# Tuning a minibinder against 15-hydroxyprostaglandin dehydrogenase

The target is the NAD(+)-dependent 15-hydroxyprostaglandin dehydrogenase from Chelicerata.

Target sequence: MDKRKSACGGEIINIASVAGFEARPLLPVYCATKHAVVGLTKSYGSDYHLERTGVRVNAICPTKTKTNLQLNISSHSLDEAECTRLAANVKFLEPEEVAEALMQLLQDGKNGAMLKVDPTGRSYV

Starting minibinder: HDRRIHVIIDLETGTATIIFFNGPDDSPVYVVFTGFEPDKDDPNKLTLTLVLVDKDDPKNSKTRTVEVELNDKGTATIRIKDGDERFTVNVTVI

Structure prediction before any mutation:
């Protein structure tokens, strides 16, 4: 088996969500999308693909962040007002917390892993 | 030699994929993508939130926002300098 160290390898990190493994009753399409991202990550994050491409594939599964995801979520919900009201009680992740999770994934050398990220910390799912 | 990442964004779902390219550069500083915000008035504009992380001293991370104008193919290239370090961020919106 020839080493690919002299060729370009890399890392793919998908931005999934805790909705990729938890239900959100008001966000069925969002949850379906994030579950699909988790499925793709597990499939491509396998020894089969790593041995052929030299590329590792993992995901972060954050809770809500300040910068973007809530701009789309309520418009795709079954009850926009209720979704907005529930989100008002959620502590948001800072960009730096997301960056720390991404760096942990890159440093840990995992393949096919899901790193859950919330304001209290990080754990592999 | 600079570190390159490629960010693929799905504006409908607000999801993204980050591709990190390995290179011969052993720079201790990384650029990571942590968020985006579409421009409310211009569909070809968005703002990215990037964090420049010093892996040897993560507490000195620097958060930057970058305005991006997409071409007619929905792509853009951003070059960022931090001291002697250079980063290239390629963006594709689908």
């Amino acid at each position: 088996m020839d080493k690919r160290k002299s060729a370009c390898g890399g890392e793919i990190i998908n931005i999934a969500s805790v909705a990729g493994f938890e239900a959100r009753p008001l966000l069925p399409v969002y949850c379906a999308t994030k579950h699909a991202v988790v499925g793709l990550t597990k499939s491509y994050g396998s020894d089969y693909h790593l041995e052929r491409t030299g590329v590792r594939v993992n995901a972060i599964c954050p809770t809500k962040t300040k910068t973007n995801l809530q701009l789309n979520i309520s418009s795709h919900s079954l009850d926009e007002a209720e979704c907005t009201r529930l989100a008002a009680n959620v502590k948001f992740l800072e960009p730096e917390e997301v960056a720390e999770a991404l760096m942990q994934l890159l440093q840990d050398g995992k393949n096919g892993a899901m790193l859950k990220v919330d304001p209290t910390g990080r754990s592999y799912v | 030699h600079d570190r390159r990442i490629h960010v693929i964004i799905d504006l409908e779902t607000g999801t993204a994929t980050i591709i990190f390219f390995n290179g011969p550069d052993d720079s201790p500083v990384y650029v990571v993508f942590t968020g985006f915000e579409p421009d409310k008035d211009d569909p070809n504009k968005l703002t990215l939130t990037l964090v420049l992380v010093d892996k040897d001293d993560p507490k000195n991370s620097k958060t930057r926002t970058v305005e991006v104008e997409l071409n007619d193919k929905g792509t853009a290239t951003i070059r960022i300098k931090d001291g002697d370090e250079r980063f290239t961020v390629n963006v594709t919106v689908i």

Every structure and binding effect here was computed rather than measured.

## Step 1: G14D, N22R and S61R

The binder's G14 grazed the target's L69 and N72, its N22 brushed the target's C8 and G9, and its S61 had no steady partner.

The calculation disfavored these swaps, so the starting design remained the running best. D14 hydrogen-bonded to the target's K34 and L71, and R61 formed a salt bridge with the target's E100. But R22, lying against the target's G9 and G10, brought its positive charge near the target's R56, and binder F36 lost a backbone hydrogen bond. Those costs may have outweighed the gains.

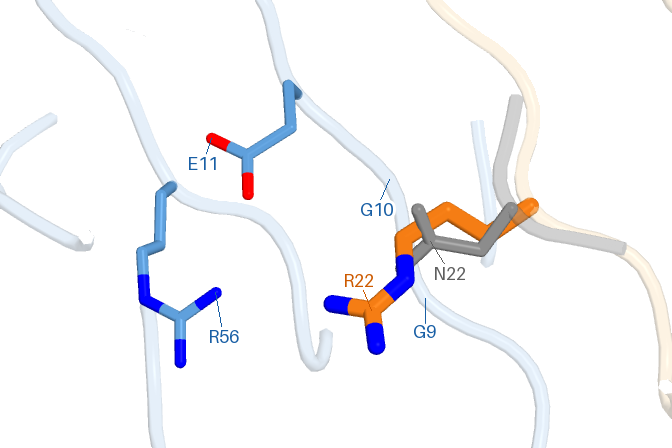
N22R near the target's G9, G10, E11 and R56, with the old side chain gray, the new one orange and target residues blue. Throughout, dashed lines are the polar contacts of just the one model drawn; some don't hold up in repeat predictions, and the text doesn't count them.

## Step 2: T17G, V32Y and T63N

Binder T17 and T63 hydrogen-bonded to the target's N14 and E96, respectively. Binder V32 rested on A99 and L102 of a target helix.

The variant was predicted to bind far more weakly and was dropped. It could not be placed reliably, leaving no contacts to interpret. Glycine removes a hydrogen-bonding side chain and tends to loosen strands, while tyrosine may have pushed a hydroxyl into a greasy patch.

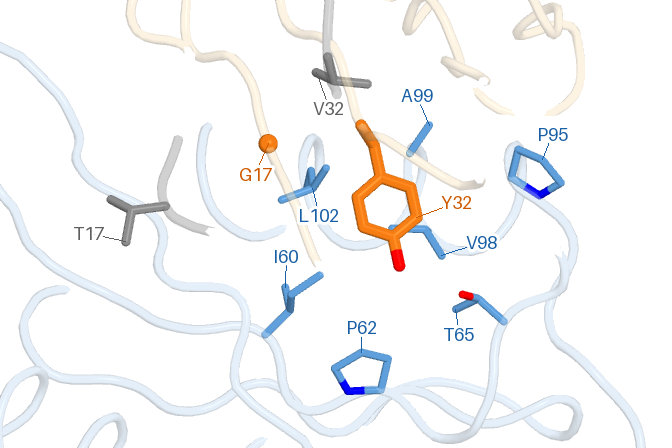
V32Y and T17G laid onto the earlier design's pose, with target residues including V98, A99 and L102.

## Step 3: E12S and G14E

Both old binder residues made only glancing contact, E12 with the target's N72 and G14 with its L69 and N72.

This pair was predicted to be very harmful and was set aside. S12 found no steady partner, while E14 made a backbone hydrogen bond to the target's K34 and leaned on its L71. As in step 1, an acid at position 14 coincided with binder F36 losing its bond to the target's N68, though that hardly explains so large a drop.

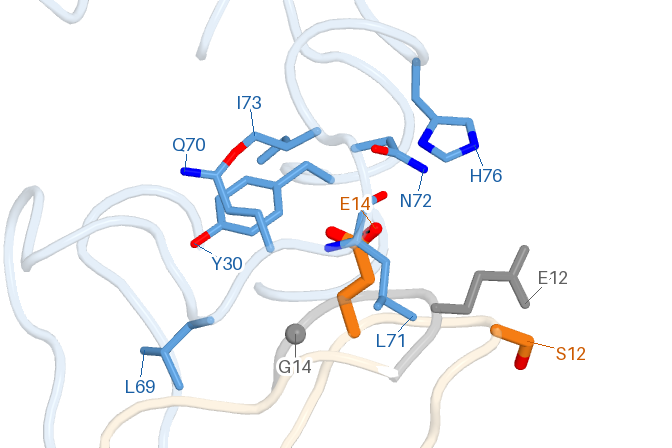
G14E and E12S beside the target's L69, L71 and N72.

## Step 4: F21P and V32F

Binder F21 only skimmed the target's G9, while binder V32 sat on the target's A99 and L102.

The calculation favored the pair, which became the running best. P21 stayed at the fringe, but F32 kept valine's partners and also reached the target's M103 and L106. A large nonpolar ring covering more of this hydrophobic helix face is the likely explanation, although the proline may have contributed.

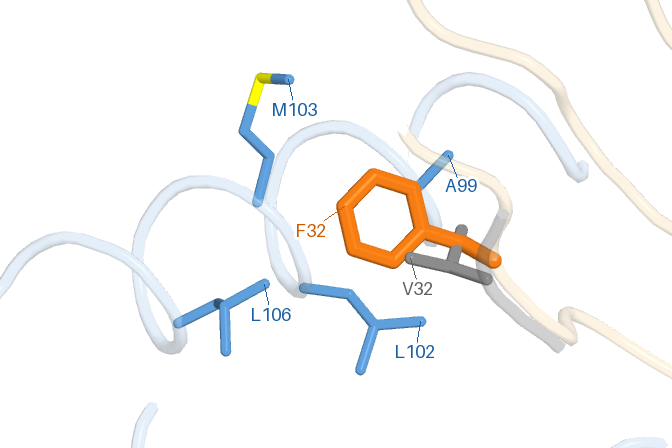
V32F against the target's A99, L102, M103 and L106.

## Step 5: L11F, E37D and V51M

In the new running best, binder L11 touched the target's L71, binder E37 hydrogen-bonded to the target's N68, and binder V51 nestled against the target's P95 and A99.

These swaps were predicted to destabilize the complex severely and were discarded. No trustworthy arrangement emerged. The shorter aspartate might miss its partner, or either larger side chain might crowd the interface.

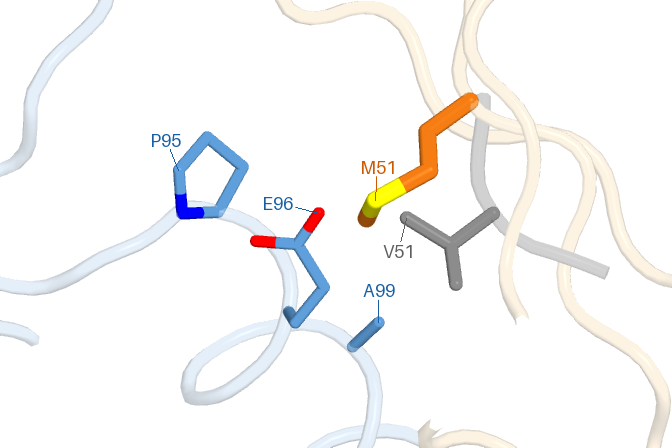
V51M near the target's P95, E96 and A99.

## Step 6: I18L, N22R and F36L

Binder I18 paired its backbone with the target's I13 and touched its I15 and L102. Binder N22 grazed the target's G9 and G10, while binder F36 shared a backbone hydrogen bond with the target's T67 and lay against its L71.

Tighter binding was predicted, and all three swaps joined the running best. L18 and L36 kept their predecessors' contacts. R22 settled against the target's C8 and G9 and bonded backbone to backbone with G9, plausibly extending the pairing between the chains. Binder K55 also reached the target's M103, while binder P24 left the target's L106. N22R had appeared in the disfavored step 1, so its value may depend on its neighbors.

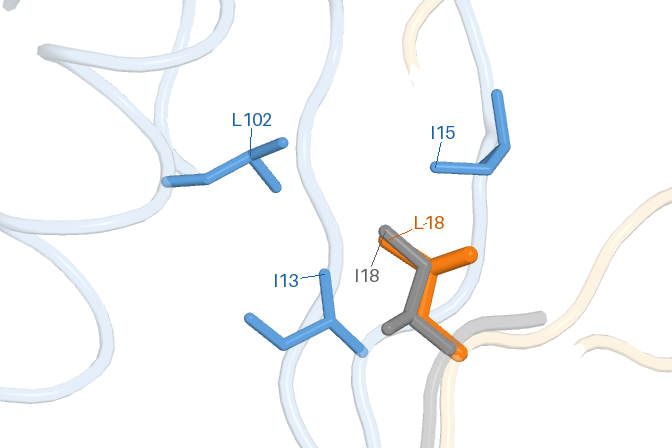
I18L beside the target's I13, I15 and L102.

## Step 7: E12D, R22M and L36Y

Binder E12 had no steady partner. Binder R22 held the target's C8 and G9, and binder L36 met the target's T67 and L71.

The set was predicted to be harmful and was not kept. D12 remained unengaged, M22 lost the backbone bond to the target's G9, and Y36 touched the target's N68 and L71 but no longer bonded to its T67. Loosening both of these backbone links probably mattered.

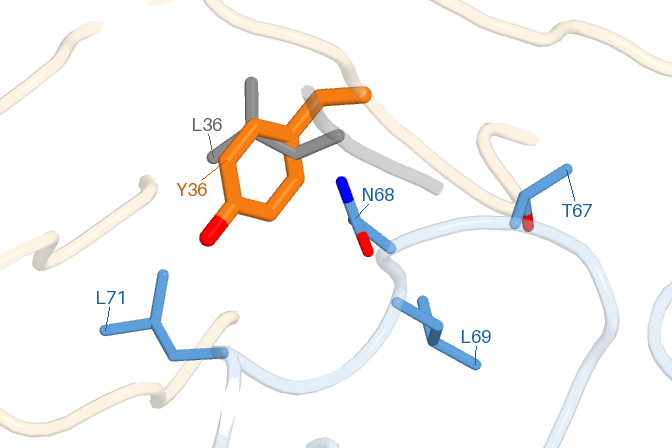
L36Y among the target's T67, N68, L69 and L71.

## Step 8: L18E, Y30D and V51I

Binder L18 lay against the target's I15 and L102, binder Y30 against the target's M103 and L106, and binder V51 against the target's P95 and A99.

Together the swaps were predicted to be harmless but no improvement, so the running best stood. E18 gave up the target's L102 yet kept its I15 and the backbone pairing. D30 nearly let go of the helix, while I51 added the target's E96. Either the lost packing was dispensable or the larger isoleucine compensated.

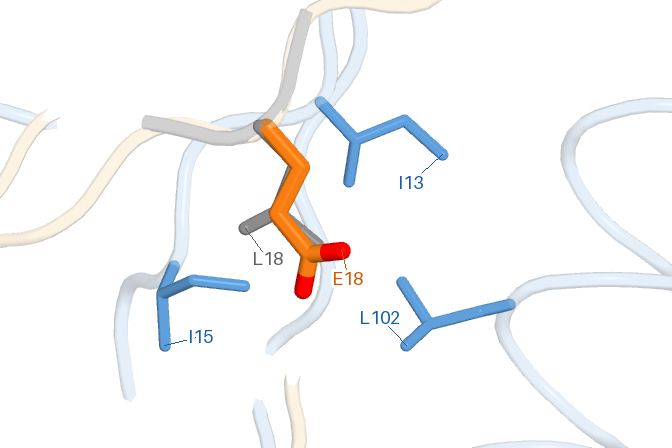
L18E beside the target's I13, I15 and L102.

## Step 9: E12Q, F32V and T34V

Binder E12 was unengaged, and binder F32 spanned the target's helix from A99 to L106. Binder T34 made a backbone hydrogen bond to the target's T67 and touched its P95, V98 and A99.

Weaker binding was predicted, and the swaps were dropped. Q12 gained nothing and V34 kept threonine's contacts, but V32 fell short of the target's M103 and L106. Binder L36 also lost its backbone bond. Reduced coverage of the helix is a likely cause.

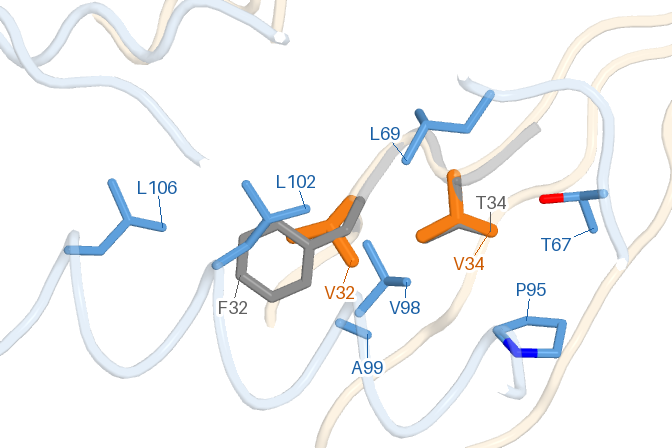
T34V and F32V near the target's T67, P95, A99, L102 and L106.

## Step 10: I19H, R22L and T34M

Binder I19 rested on the target's I12, and binder R22 bonded to the target's G9. Binder T34 sat between the target's T67 and the helix starting at P95.

The calculation strongly disfavored this variant, leaving the running best unchanged. H19 kept its contact, but L22 lost its bond. M34 additionally reached the target's L102, while binder L36 lost the target's T67 and binder T49 lost the target's P95. The longer methionine may have wedged its neighbors away.

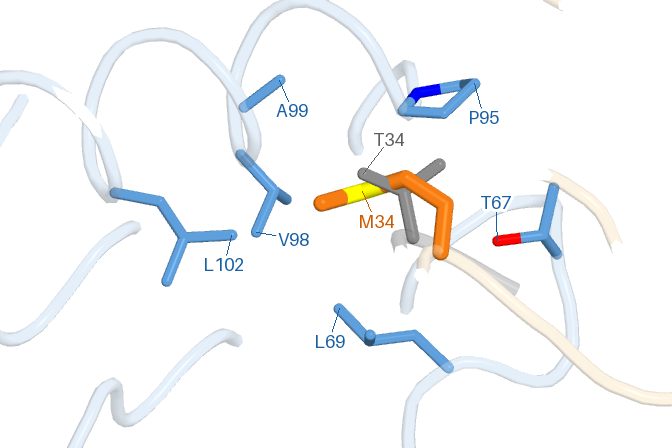
T34M among the target's T67, P95, V98, A99 and L102.

## Step 11: P24D, Y30F and L36F

Binder P24 had no lasting contact, binder Y30 covered the target's M103 and L106, and binder L36 engaged the target's T67 and L71.

Predicted binding was essentially unchanged, and the running best stayed. D24 remained free, and F30 kept tyrosine's contacts, suggesting that the hydroxyl is unnecessary. F36 only skimmed the target's T67 to L69, so losing the backbone bond there was not always costly.

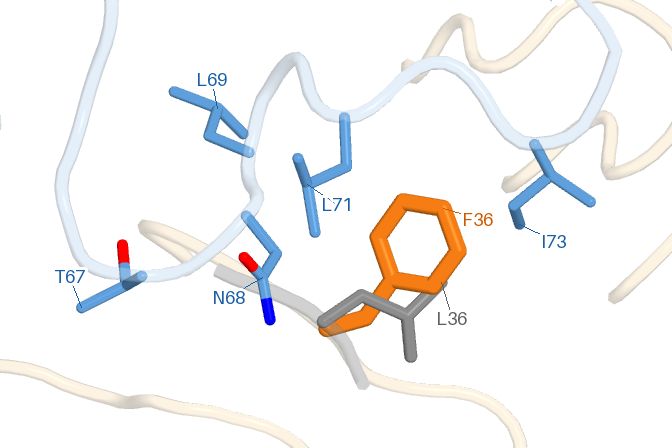
L36F along the target's loop from T67 to I73.

## Step 12: F32K, L36K and V53L

Binder F32 and V53 both lay on the target's helix, sharing its A99 and M103. Binder L36 leaned on the target's L71.

A large destabilization of the complex was predicted, and nothing was carried forward. The model could not position this binder with confidence. Two lysines had replaced hydrophobic side chains, and burying charge against nonpolar surfaces is usually expensive.

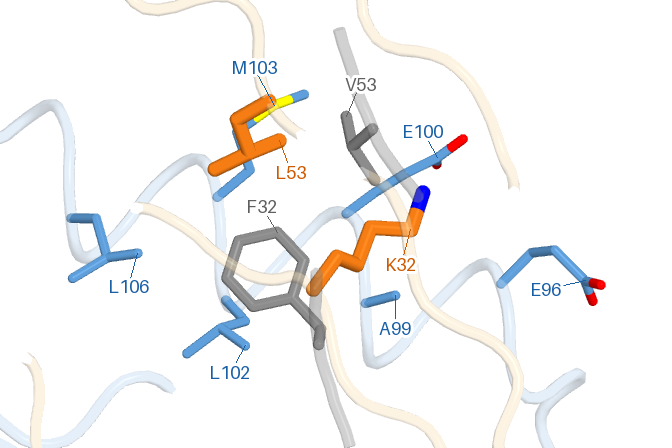
F32K and V53L near the target's A99, L102, M103 and L106.

## Step 13: A16K, F32H and F33L

Binder A16 met the target's I15 through both backbone pairing and packing. Binder F32 covered the target's helix, and binder F33 touched the target's L69.

The trio was predicted to bind much more weakly and was rejected. K16 reached the target's L69 as L33 let go of it, and H32 touched only the target's V98 and A99. Binder G14 and T34 also lost backbone hydrogen bonds. A smaller, more polar ring probably suits the helix poorly, and the long lysine may have disturbed the fit.

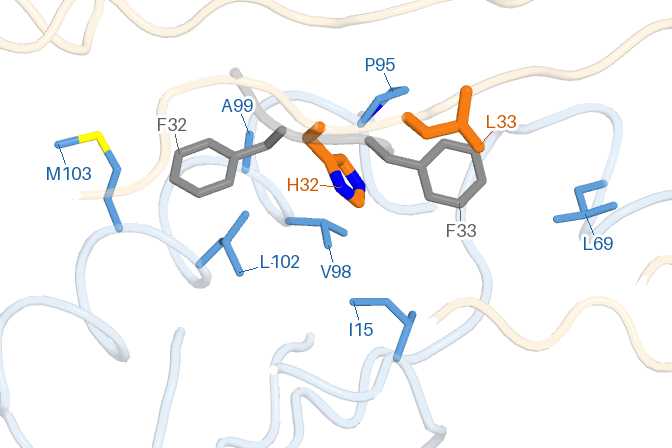
F32H and F33L near the target's I15, L69, V98 and A99.

## Step 14: E12D, A16G and F32M

Binder E12 was free, binder A16 set its methyl group against the target's I15, and binder F32 stretched to the target's M103 and L106.

These swaps were predicted to be highly harmful and were not retained. D12 merely brushed the target's H76. G16 kept the backbone pairing but lost the packing, and M32 covered only the target's V98, A99 and L102. Binder L18 and F20 also lost packing against the target's strand, which new contacts from binder G23 and P24 apparently could not offset.

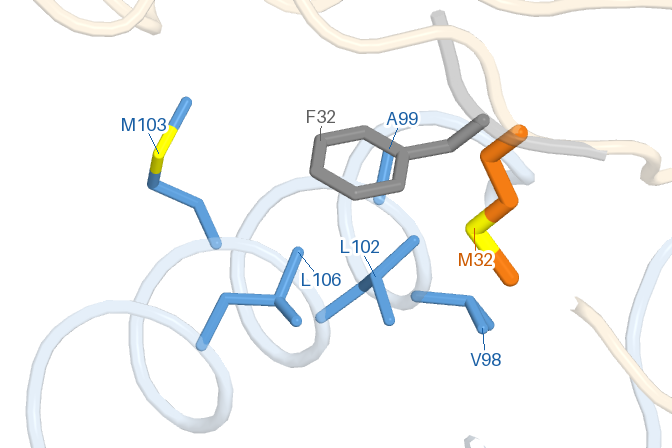
F32M against the target's helix from V98 to L106.

## Step 15: A16Y and R22L

Binder A16 lay against the target's I15, and binder R22 against the target's C8 and G9.

The pair was heavily disfavored by the calculation and was dropped. This time L22 preserved arginine's contacts. Y16 extended to the target's L69, while binder T34 and L36 both lost their bonds to the target's T67. That hints at a bulky residue 16 displacing the target's loop from the binder.

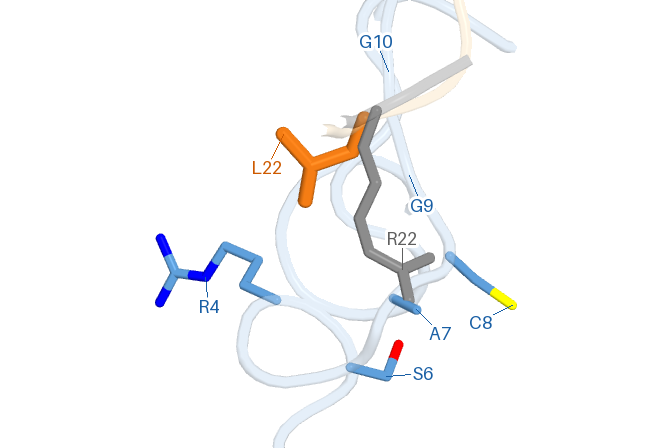
R22L near the target's C8, G9 and G10.

## Step 16: L11M and F32V

Binder L11 only grazed the target's I73, whereas binder F32 lay across the target's A99, L102, M103 and L106.

The variant was predicted to bind more weakly, so the running best held. M11 had no steady partner, and V32 again missed the target's M103 and L106. Binder L36 and K55 lost contacts too. With position 11 so peripheral, this is the clearest evidence for phenylalanine over valine at 32.

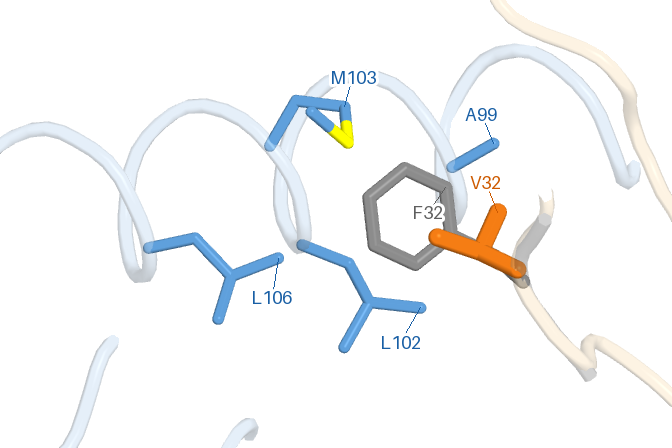
F32V facing the target's A99, L102, M103 and L106.

## Step 17: G14D, A16I and G83D

Binder G14 made a backbone hydrogen bond to the target's K34, binder A16 touched the target's I15, and binder G83 had no steady contact.

The swaps were predicted to destabilize the complex greatly and were abandoned. D14 traded its bond for contact with the target's L71, I16 reached the target's L69, and D83 stayed free. The whole binder shifted, with its R22 losing the backbone bond and its F32 losing part of the helix. Extra bulk at 14 and 16 may have forced the move.

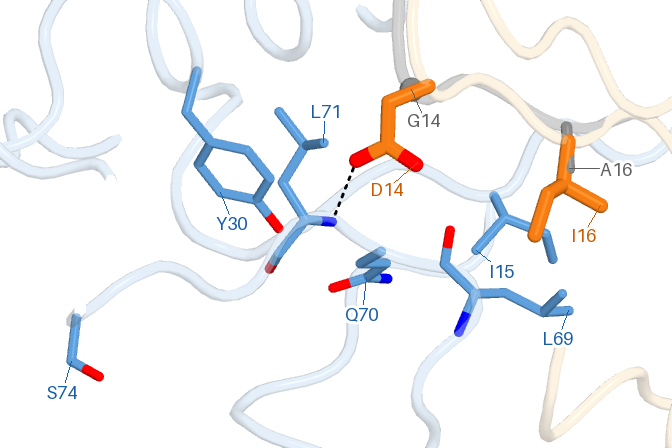
A16I and G14D near the target's I15, L69 and L71.

## Step 18: L11T, T34E and L36Q

Binder L11 skimmed the target's I73. Binder T34 and L36 both bonded to the target's T67, with T34 facing its P95, V98 and A99 and L36 facing its L71.

Far weaker binding was predicted, and the running best was unaffected. No dependable model of the complex resulted. A charged glutamate in threonine's largely nonpolar niche is one plausible cause.

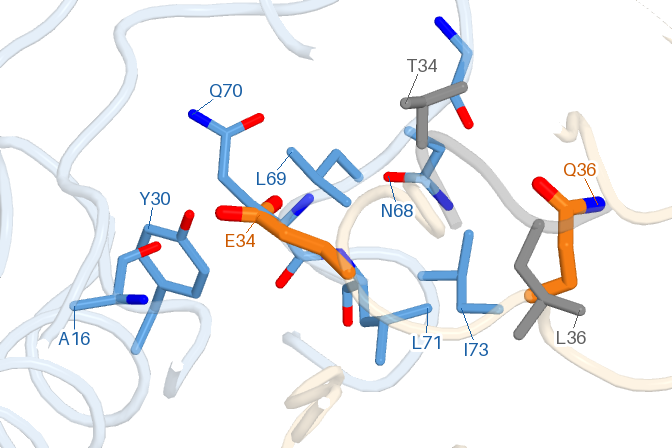
T34E and L36Q laid onto the earlier design's pose, near the target's T67, N68, L69 and L71.

## Step 19: E12G, L18N and L36V

Binder E12 was unengaged, binder L18 touched the target's I15 and L102, and binder L36 bonded to the target's T67.

The calculation disfavored this set by a wide margin, and it was not adopted. G12 just brushed the target's T33, and V36 kept the target's L71 but lost the bond. N18 retained only its backbone pairing, and binder F32 moved toward the target's I13 and I60, leaving most of its helix partners. Unlike the longer glutamate of step 8, asparagine missed the target's I15, perhaps leaving a gap that reorganized the packing.

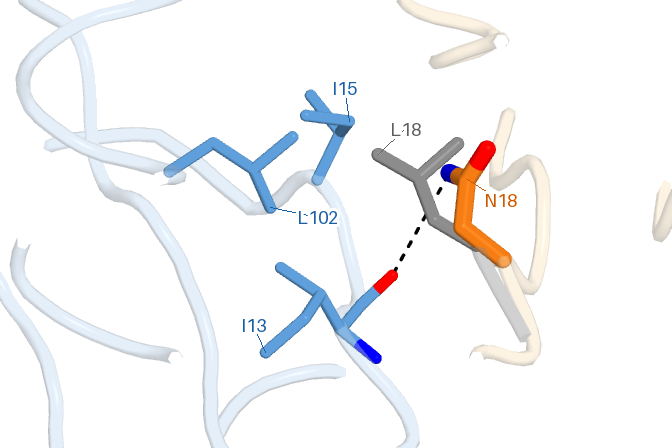
L18N beside the target's I13, I15 and L102.

## What the target wants

The overall best came from step 6, carrying I18L, F21P, N22R, V32F and F36L. It was predicted to bind far more tightly than the starting design, with a confidently modelled interface.

Final minibinder: HDRRIHVIIDLETGTATLIFPRGPDDSPVYVFFTGLEPDKDDPNKLTLTLVLVDKDDPKNSKTRTVEVELNDKGTATIRIKDGDERFTVNVTVI

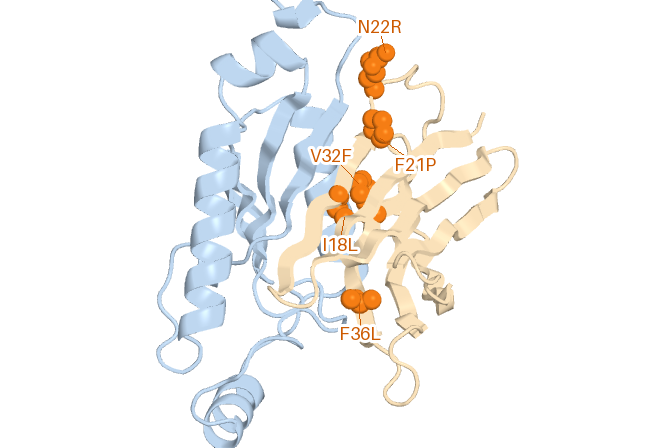
The whole final complex, with the target pale blue, the binder pale orange and the side chains changed from the start as orange spheres.

The predictions favor a binder strand paired with the target's strand, joining the backbones of binder A16, L18 and F20 to the target's I15, I13 and E11. Binder R22 extends that pairing to the target's G9, though arginine was not the only residue able to do so. Glycine at binder position 14 and alanine at 16 look preferable, since every variant replacing either was disfavored, always alongside other swaps. Position 18 seems to need enough reach to touch the target's I15.

Against the target's P95 to L106 helix, the predictions favor hydrophobic coverage, most clearly from phenylalanine at binder position 32. Compact T34, V51 and V53 surround it on the binder, and its L36 meets the target's neighboring loop. Binder T17 and T63 supply hydrogen bonds to the target's N14 and E96, while position 30 appears forgiving.

The calculations argue against smaller or more polar residues at binder position 32, long or charged ones at 34, and added bulk at 14 or 16. New contacts often came with losses nearby, so a swap is best judged by what happens to the whole modelled interface.